Designing an antibody against ribosomal protein uL23

This site on bacterial uL23, a protein of the large ribosomal subunit, mixes many acidic side chains with a few basic ones, small hydrophobic patches and exposed loop backbone. Water suits the charged and polar groups well, so a binder has to cover the nonpolar surface while supplying partners for the polar groups it buries.

Target sequence: MKDPRDIIIAPHISERSMMDMEEKGWYTFKVALKSNKTEIKSAIEEIFDVAVEKVTTNRMPGKKRRMGHTQGRTPKWKKARVKLAEGDRIEIFEGV

Starting antibody Fv: VH: QVQLVQSGAEVKKPGASVKVSCRASGYIFTYLAISWVRQAPGQGLEWMGWIDPKSGETDYSQKLQGRVTMTTDTSTNTVYMELRTLQSDDTAVYYCARTRLLQYGGHYVLRISVWGQGTTVTVSS VL: DVVMTQSPLSLPVTLGQPASISCRSSQSDPDDNGNNGLNWFQQGPGQSPRRLIYKVSYRDSGVPDRFSGSGSGTDFTLKISRVEAEDVGVYYCMQGVNGQATFGGGTKVEIK

Backbone model:
């Protein structure tokens, strides 16, 4: 069984993710590229002791970067959006 | 894997104190609280209180207020529960249990999840 | 002070038959706050409690779907749709409100 900390890499903070939290109560995370929705749900529930109602995932392309005369990309990553049951919240987002 | 590992069994005389430890692993220690719950032989579960490792805030059951102190050591992810002025009816298995505190306005709602293995404390003369 | 009353105290059940355990709180909560703190635990002989259900009806990871929770306000129920041998033990409800946790007195489930 995978360690939940290997599945949930970091909270994802952007203008879009903060709007989703304020409007819909959705929390956004960077997750392991090979993780699935079931693994993500279980990992979040185990780490934070919250009830997860929905998980959506998107595979995100790397961002273009310029390094002198060359152009490259940051690595691909997976974004997970997690809707918590009513009354549940994850404290680390509240302090951002 | 979330795990709570407690210190070993204790035998004490009436009037003494006991300090039980609970080491947490598998989650970020400061994100969730720890409750202590005891169970006298053949009896049900009795909540003793909780401690929030992030703030150091505690809340104790009214029955034990004044006799119990809970502390943390965030460098070792460990919670301690000290019960003073022991009596024979304090003989019990003492559990630590991971606790989610949810604040709604001016009060907390509690949810208990993972439990430690228990620490037997025997108080006898 | 919250008082949690469980019934029955003892529940002998034939294997494969359903079981139902009742838990009643002395305090009414007109919103979801009390429901967010309603847990069910199972304790086998000589073992630590294990969480089965939280938020009234949410099964914990690894808990079989034959366990279900329901209720609201002051009245809550744990059901086992088909009792199996490993379901033997004492079951506790708990309500975590007003910064405190209160356990019911327990229900001993045994195979007759």
């Amino acid at each position: 069984m995978k360690d939940p900390r290997d599945i949930i890499i970091a909270p994802h903070i952007s203008e879009r993710s903060m709007m989703d939290m304020e409007e819909k109560g959705w929390y956004t995370f960077k997750v392991a590229l090979k993780s699935n929705k079931t693994e993500i749900k279980s990992a979040i529930e185990e780490i934070f002791d919250v009830a997860v109602e929905k998980v959506t995932t998107n595979r995100m392309p790397g961002k273009k970067r310029r390094m002198g005369h060359t152009q490259g990309r940051t690595p691909k990553w997976k974004k997970a959006r997690v809707k918590l049951a009513e009354g549940d919240r994850i404290e680390i987002f509240e302090g951002v | 894997q979330v795990q709570l590992v407690q210190s070993g069994a204790e035998v004490k005389k009436p009037g003494a104190s006991v300090k039980v430890s609970c080491r947490a692993s598998g989650y970020i220690f400061t994100y969730l609280a720890i409750s202590w719950v005891r169970q006298a032989p053949g009896q049900g579960l009795e909540w003793m209180g909780w401690i929030d490792p992030k703030s150091g805030e505690t809340d104790y059951s009214q029955k034990l207020q004044g006799r119990v102190t809970m502390t943390t050591d965030t460098s070792t992810n460990t919670v301690y529960m000290e019960l003073r002025t022991l009596q024979s009816d304090d003989t019990a298995v003492y559990y630590c249990a991971r606790t989610r505190l949810l604040q709604y306005g001016g009060h907390y709602v509690l949810r208990i999840s993972v439990w430690g293995q228990g620490t037997t404390v025997t108080v006898s003369s | 002070d919250v008082v949690m009353t469980q019934s029955p105290l003892s529940l002998p059940v034939t294997l494969g038959q359903p079981a139902s355990i009742s838990c009643r709180s002395s305090q009414s909560d007109p919103d979801d706050n009390g429901n967010n703190g309603l847990n069910w635990f199972q304790q086998g002989p000589g073992q630590s409690p294990r969480r089965l259900i939280y938020k009234v009806s949410y099964r914990d990871s690894g808990v079989p779907d034959r366990f279900s929770g329901s209720g609201s306000g002051t009245d809550f129920t744990l059901k086992i749709s088909r009792v199996e041998a490993e379901d033997v033990g004492v079951y506790y409800c708990m309500q975590g409100v007003n910064g405190q946790a209160t356990f019911g007195g327990g229900t001993k489930v045994e195979i007759k």

The prefixes H: and L: mark the antibody's heavy and light chains, and residues without a prefix belong to the target. Numbering runs sequentially along each chain. Every structure and binding effect described here is computed, and none is measured. Each step makes one or more replacements in the baseline, meaning the best design so far.

Step 1. L:K55R underperforms the starting design in silico. In CDR-L2, the lysine lies against A51 and D88 and hydrogen-bonds to the backbone of E86. Arginine keeps the positive charge but spreads it over a larger, flatter group. The variant has no reliable modelled pose, so its contacts cannot explain the decline, and the lysine stays.

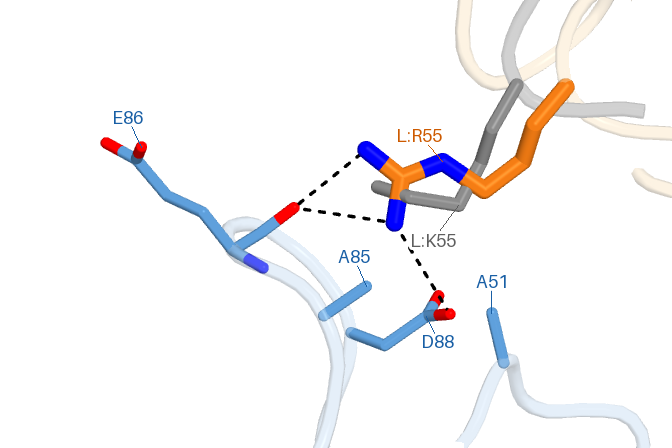
L:K55R is shown with the old side chain in gray, the new one in orange and target residues A51, A85, E86 and D88 in blue. The close-ups each come from a single predicted structure, whose polar contacts are dashed; only those that persist from model to model count as bonds in the text.

Step 2. H:Y31S is predicted to weaken binding greatly. This CDR-H1 tyrosine rests against F48 and I92, two hydrophobic side chains on the target's helices. With serine, the antibody cannot be placed with confidence. The likely cost is the ring, which covers nonpolar surface that a short polar side chain cannot reach.

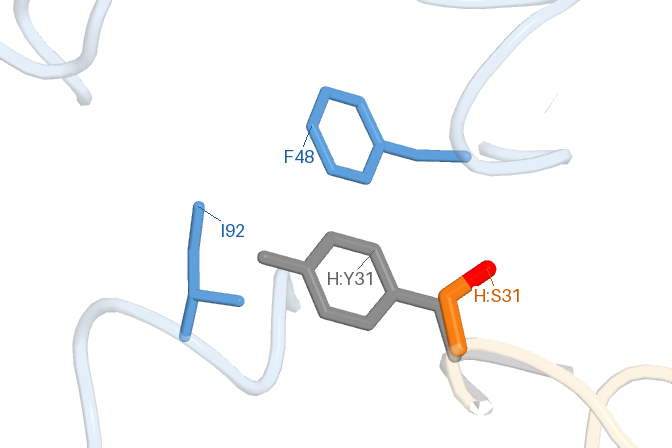
H:Y31S is overlaid on the baseline pose beside target residues F48 and I92.

Step 3. H:L32Y underperforms the baseline by a wide margin in silico. The leucine, also in CDR-H1, only grazes I47, F48 and D49, and no dependable complex emerges with tyrosine. Light contact need not mean spare room: the position may suit a compact nonpolar side chain, whether for fit against the target or for the shape of its own loop.

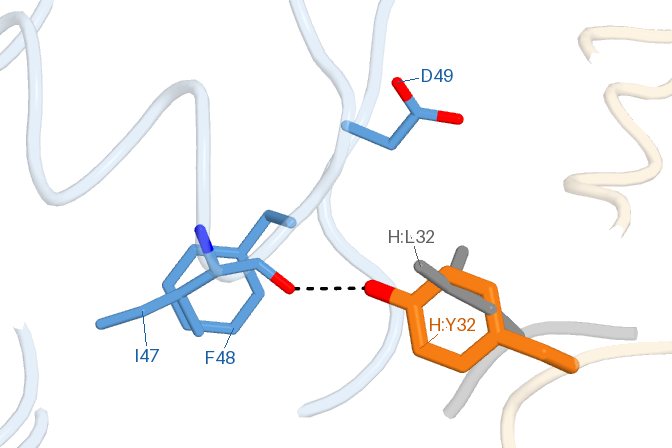
H:L32Y appears with target residues I47, F48 and D49.

Step 4. With H:R111S, predicted binding weakens sharply. This CDR-H3 arginine links two target loops, forming a hydrogen bond to the backbone of D49 and a salt bridge with D88. The variant's pose is uncertain, but serine has neither the reach nor the charge to do both jobs, which plausibly accounts for the loss.

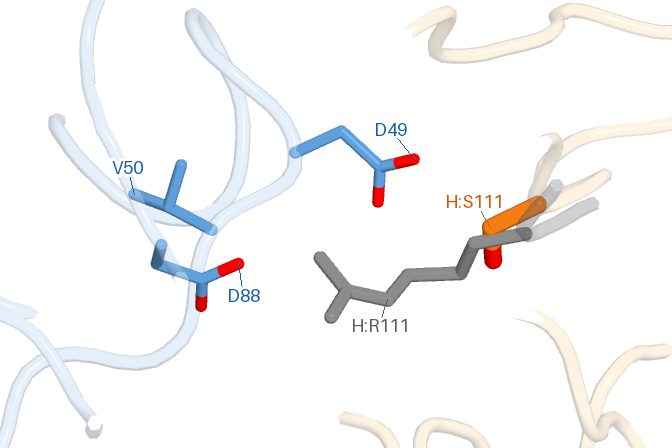
Target residues D49, V50 and D88 are drawn around H:R111S.

Step 5. The pair H:R100I/L:Y54W underperforms badly in silico. H:R100, in CDR-H3, leans on D49 and hydrogen-bonds to the backbone of R89, while the framework residue L:Y54 sits against A51. Isoleucine's side chain cannot donate a hydrogen bond, and tryptophan needs more space than tyrosine. Either could matter, and with two replacements and no trustworthy pose, the cause stays open.

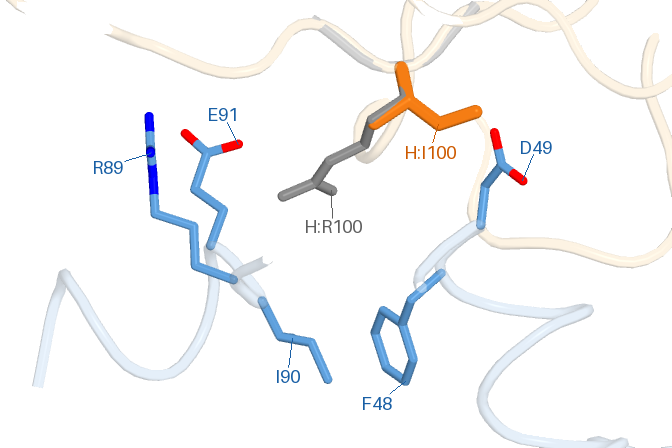
H:R100I is superimposed on the baseline pose near target residues F48, D49, R89, I90 and E91.

Step 6. H:S113T/L:Y58L is expected to weaken binding substantially. H:S113, in CDR-H3, just brushes D49, and L:Y58, in CDR-L2, covers A51 and A85. Threonine adds a methyl branch close to the backbone, while leucine gives up both a flat ring and a hydroxyl. The variant does not settle into a convincing complex, and the two effects cannot be separated.

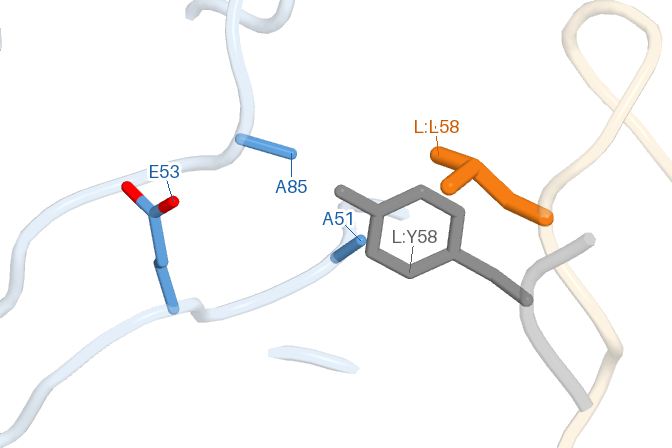
L:Y58L is seen alongside target residues A51, E53 and A85.

Step 7. H:Q103Y performs about level with the baseline in silico. The CDR-H3 glutamine hydrogen-bonds to R89 through its own backbone. Tyrosine makes no lasting contact with the target, and elsewhere L:Y58 loses touch with A85. Neither lost contact therefore seems essential. With no clear gain, the starting design remains the baseline.

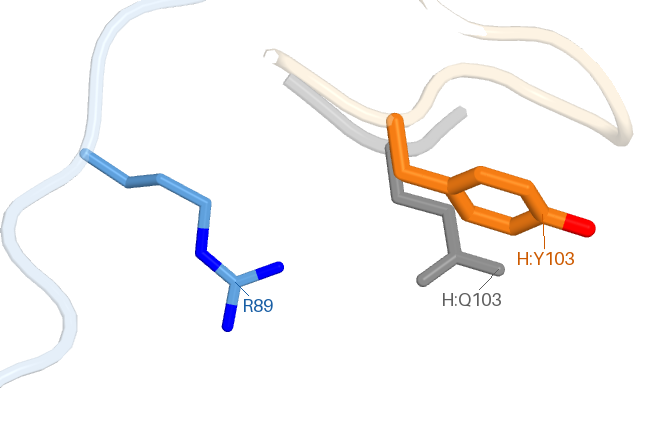
H:Q103Y is drawn next to target residue R89.

Step 8. Predicted binding weakens with H:I28R/H:L102F. H:I28, in CDR-H1, has no persistent target contact, and H:L102, in CDR-H3, skims G87, D88 and R89. One replacement adds positive charge and the other aromatic bulk. The resulting pose is too uncertain to show which is unwelcome, and the sparse original contacts offer no explanation.

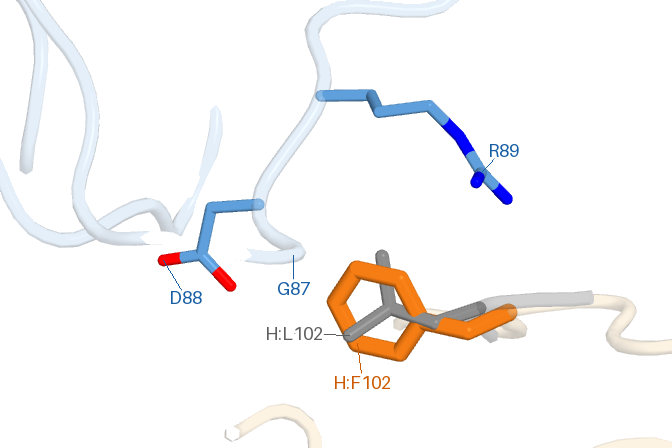
H:L102F is shown by target residues G87, D88 and R89.

Step 9. In silico, H:R98G/H:Y104T underperforms the baseline severely. Both CDR-H3 residues hydrogen-bond to target backbone, H:R98 at E46 and H:Y104 at G87. Glycine has no side chain to offer and makes a loop more flexible, while threonine holds its hydroxyl much closer in than tyrosine does. Losing either bond could contribute, although there is no reliable pose to confirm this.

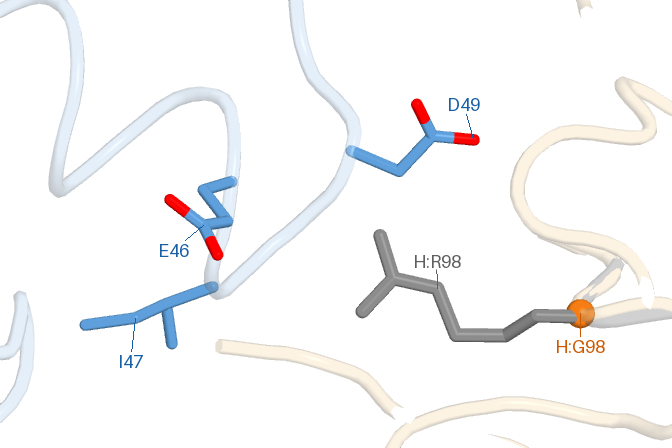
H:R98G is laid over the baseline pose with target residues E46, I47 and D49.

Step 10. H:L32K is predicted to weaken binding drastically. Lysine puts a charge where leucine lightly meets I47, F48 and D49, and despite the nearby aspartate, no well-defined complex results. Tyrosine and lysine are both longer than leucine and both end in a polar group. Their shared outcome suggests that this position prefers a hydrophobic side chain of modest size.

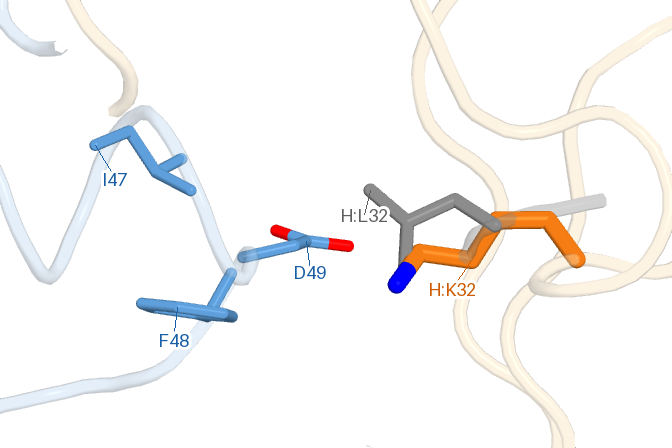
Target residues I47, F48 and D49 accompany H:L32K.

Step 11. H:R98K/L:Y58V underperforms heavily in silico. Lysine retains the charge of the arginine that bonds to the E46 backbone, but lacks its fan of hydrogen-bond donors. Valine offers much less surface than the tyrosine lying over A51 and A85. The new contacts cannot be established, and since each position has been altered only in pairs, neither can be singled out.

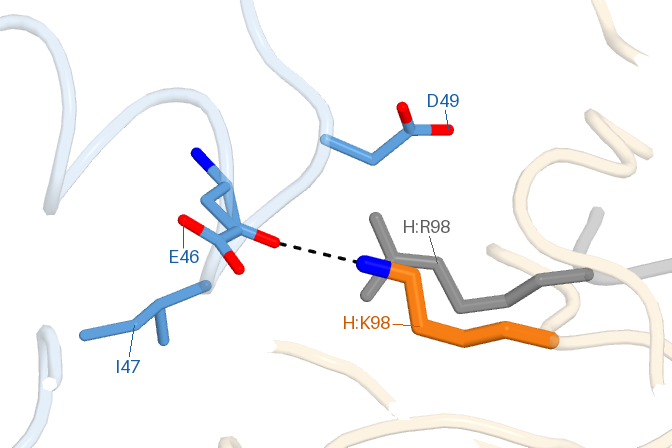
H:R98K is pictured with target residues E46, I47 and D49.

Step 12. L:Y54M outperforms the baseline in silico. Where the framework tyrosine rests on A51, methionine fits against both V50 and A51. Other contacts shift too: L:Y58 leaves A85 and hydrogen-bonds to K41 and E45, and H:R100 gains a salt bridge with E91. A slimmer, flexible side chain may follow this nonpolar stretch more closely and let the surrounding interface settle. L:Y54M is carried forward into a new baseline.

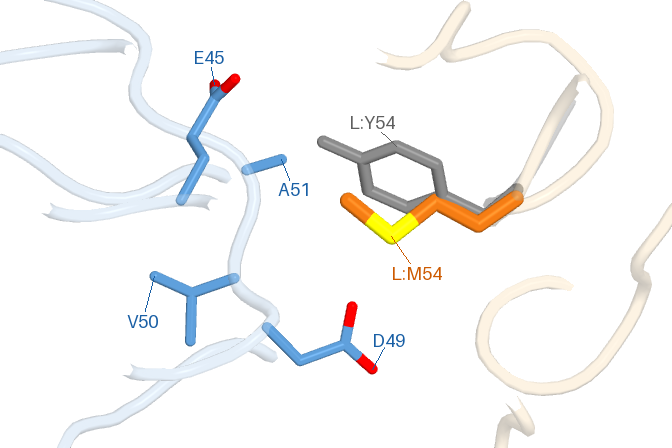
L:Y54M appears among target residues E45, D49, V50 and A51.

Step 13. H:R100K/L:K55R is predicted to strengthen binding. H:K100 keeps the contact with D49 and the bond to the R89 backbone, gives up the E91 salt bridge, and adds a hydrogen bond to the backbone of F48. L:R55 no longer rests on A51 but preserves the lysine's bond to the E86 backbone, along with its packing and salt bridge at D88 in this baseline. Elsewhere, L:Y58 loses a hydrogen bond to the V52 backbone. L:K55R underperforms alone in step 1, so H:R100K may be outweighing it, or the arginine may fit better in its altered surroundings. No variant distinguishes these readings, and both replacements join the baseline.

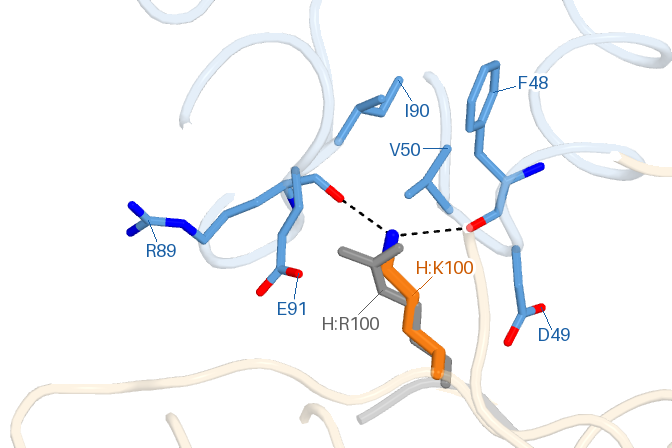
H:R100K is shown amid target residues F48, D49, V50, R89, I90 and E91.

Step 14. H:L102M/L:Y58S underperforms the updated baseline in silico. At H:102, faint contact with G87, D88 and R89 shrinks to faint contact with D88. L:Y58 now hydrogen-bonds to K41 and E45 and lies against E45 and A51, whereas serine holds no steady contact. L:M54 also loses its packing against V50. Removing the tyrosine looks the likelier cause, though it is not tested alone, and neither replacement is kept.

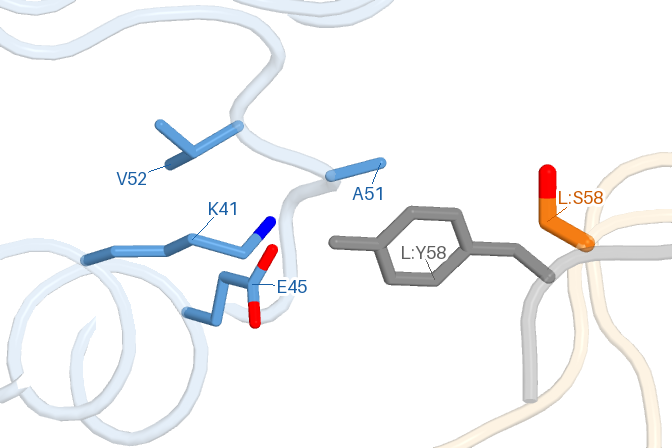
L:Y58S is drawn with target residues K41, E45, A51 and V52.

Step 15. With H:G26D/L:Y58S, binding is predicted to weaken. The CDR-H1 glycine scarcely reaches R5, and aspartate forms a salt bridge with it but also comes close to the like charge of D3. Serine at L:58 again makes none of the tyrosine's contacts. Packing is gained between H:K100 and V50 and between H:L102 and R89, but lost between H:Y104 and G87 and between L:R55 and D88. The replacement shared with step 14 points toward the tyrosine's importance, although repulsion from D3 could also contribute. The baseline stands.

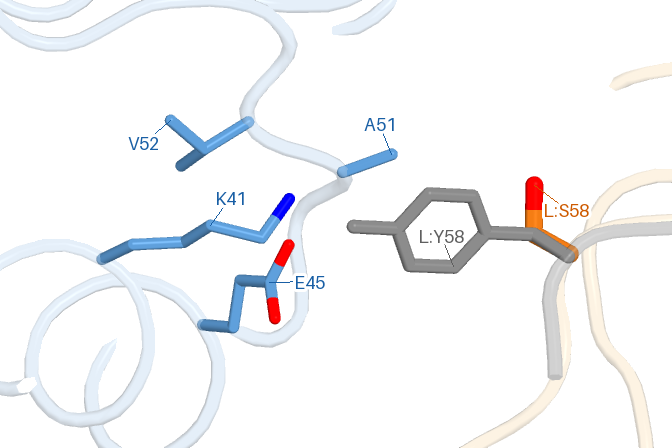
L:Y58S, here in the variant carrying H:G26D, is seen with target residues K41, E45, A51 and V52.

The best design overall is the one from step 13, carrying H:R100K/L:Y54M/L:K55R. It far outperforms the starting design in silico, and its interface is predicted with moderate confidence.

Final sequence: VH: QVQLVQSGAEVKKPGASVKVSCRASGYIFTYLAISWVRQAPGQGLEWMGWIDPKSGETDYSQKLQGRVTMTTDTSTNTVYMELRTLQSDDTAVYYCARTKLLQYGGHYVLRISVWGQGTTVTVSS VL: DVVMTQSPLSLPVTLGQPASISCRSSQSDPDDNGNNGLNWFQQGPGQSPRRLIMRVSYRDSGVPDRFSGSGSGTDFTLKISRVEAEDVGVYYCMQGVNGQATFGGGTKVEIK

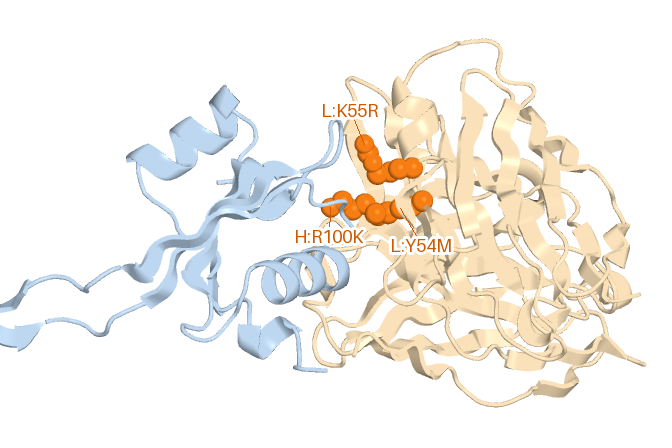
The whole final complex shows the target in pale blue and the antibody in pale orange, with the side chains of H:R100K/L:Y54M/L:K55R as orange spheres.

Against this target, the predictions favor long, positively charged side chains that serve both its carboxylates and its exposed backbone. H:R111 forms salt bridges with D49 and D88, supported by L:R51 at D49 and L:R55 at D88. Hydrogen bonds to target backbone run from H:R98 to E46 and I47, from H:K100 to F48 and R89, from H:R111 to D49 and from L:R55 to E86, joined by the neutral H:Y104 at G87. The choice between lysine and arginine matters, and the support for H:K100 and L:R55 applies to the pair in the presence of L:M54.

For the nonpolar patches, the predictions favor an aromatic ring at H:31 over F48 and I92, leucine at H:32 beside F48, and a flexible methionine at L:54 against V50 and A51. H:V2 adds packing at E46. Tyrosine at L:58 supplies both a ring for packing and a hydroxyl for K41 and E45, although the evidence there, as at H:98 and H:104, comes only from paired replacements.

The computed outcomes argue against trimming the main contact residues to short side chains and against placing longer, polar-tipped residues at H:32. They also counsel caution in adding bulk or charge at the edge of the site, where a new salt-bridge partner can have a like charge beside it.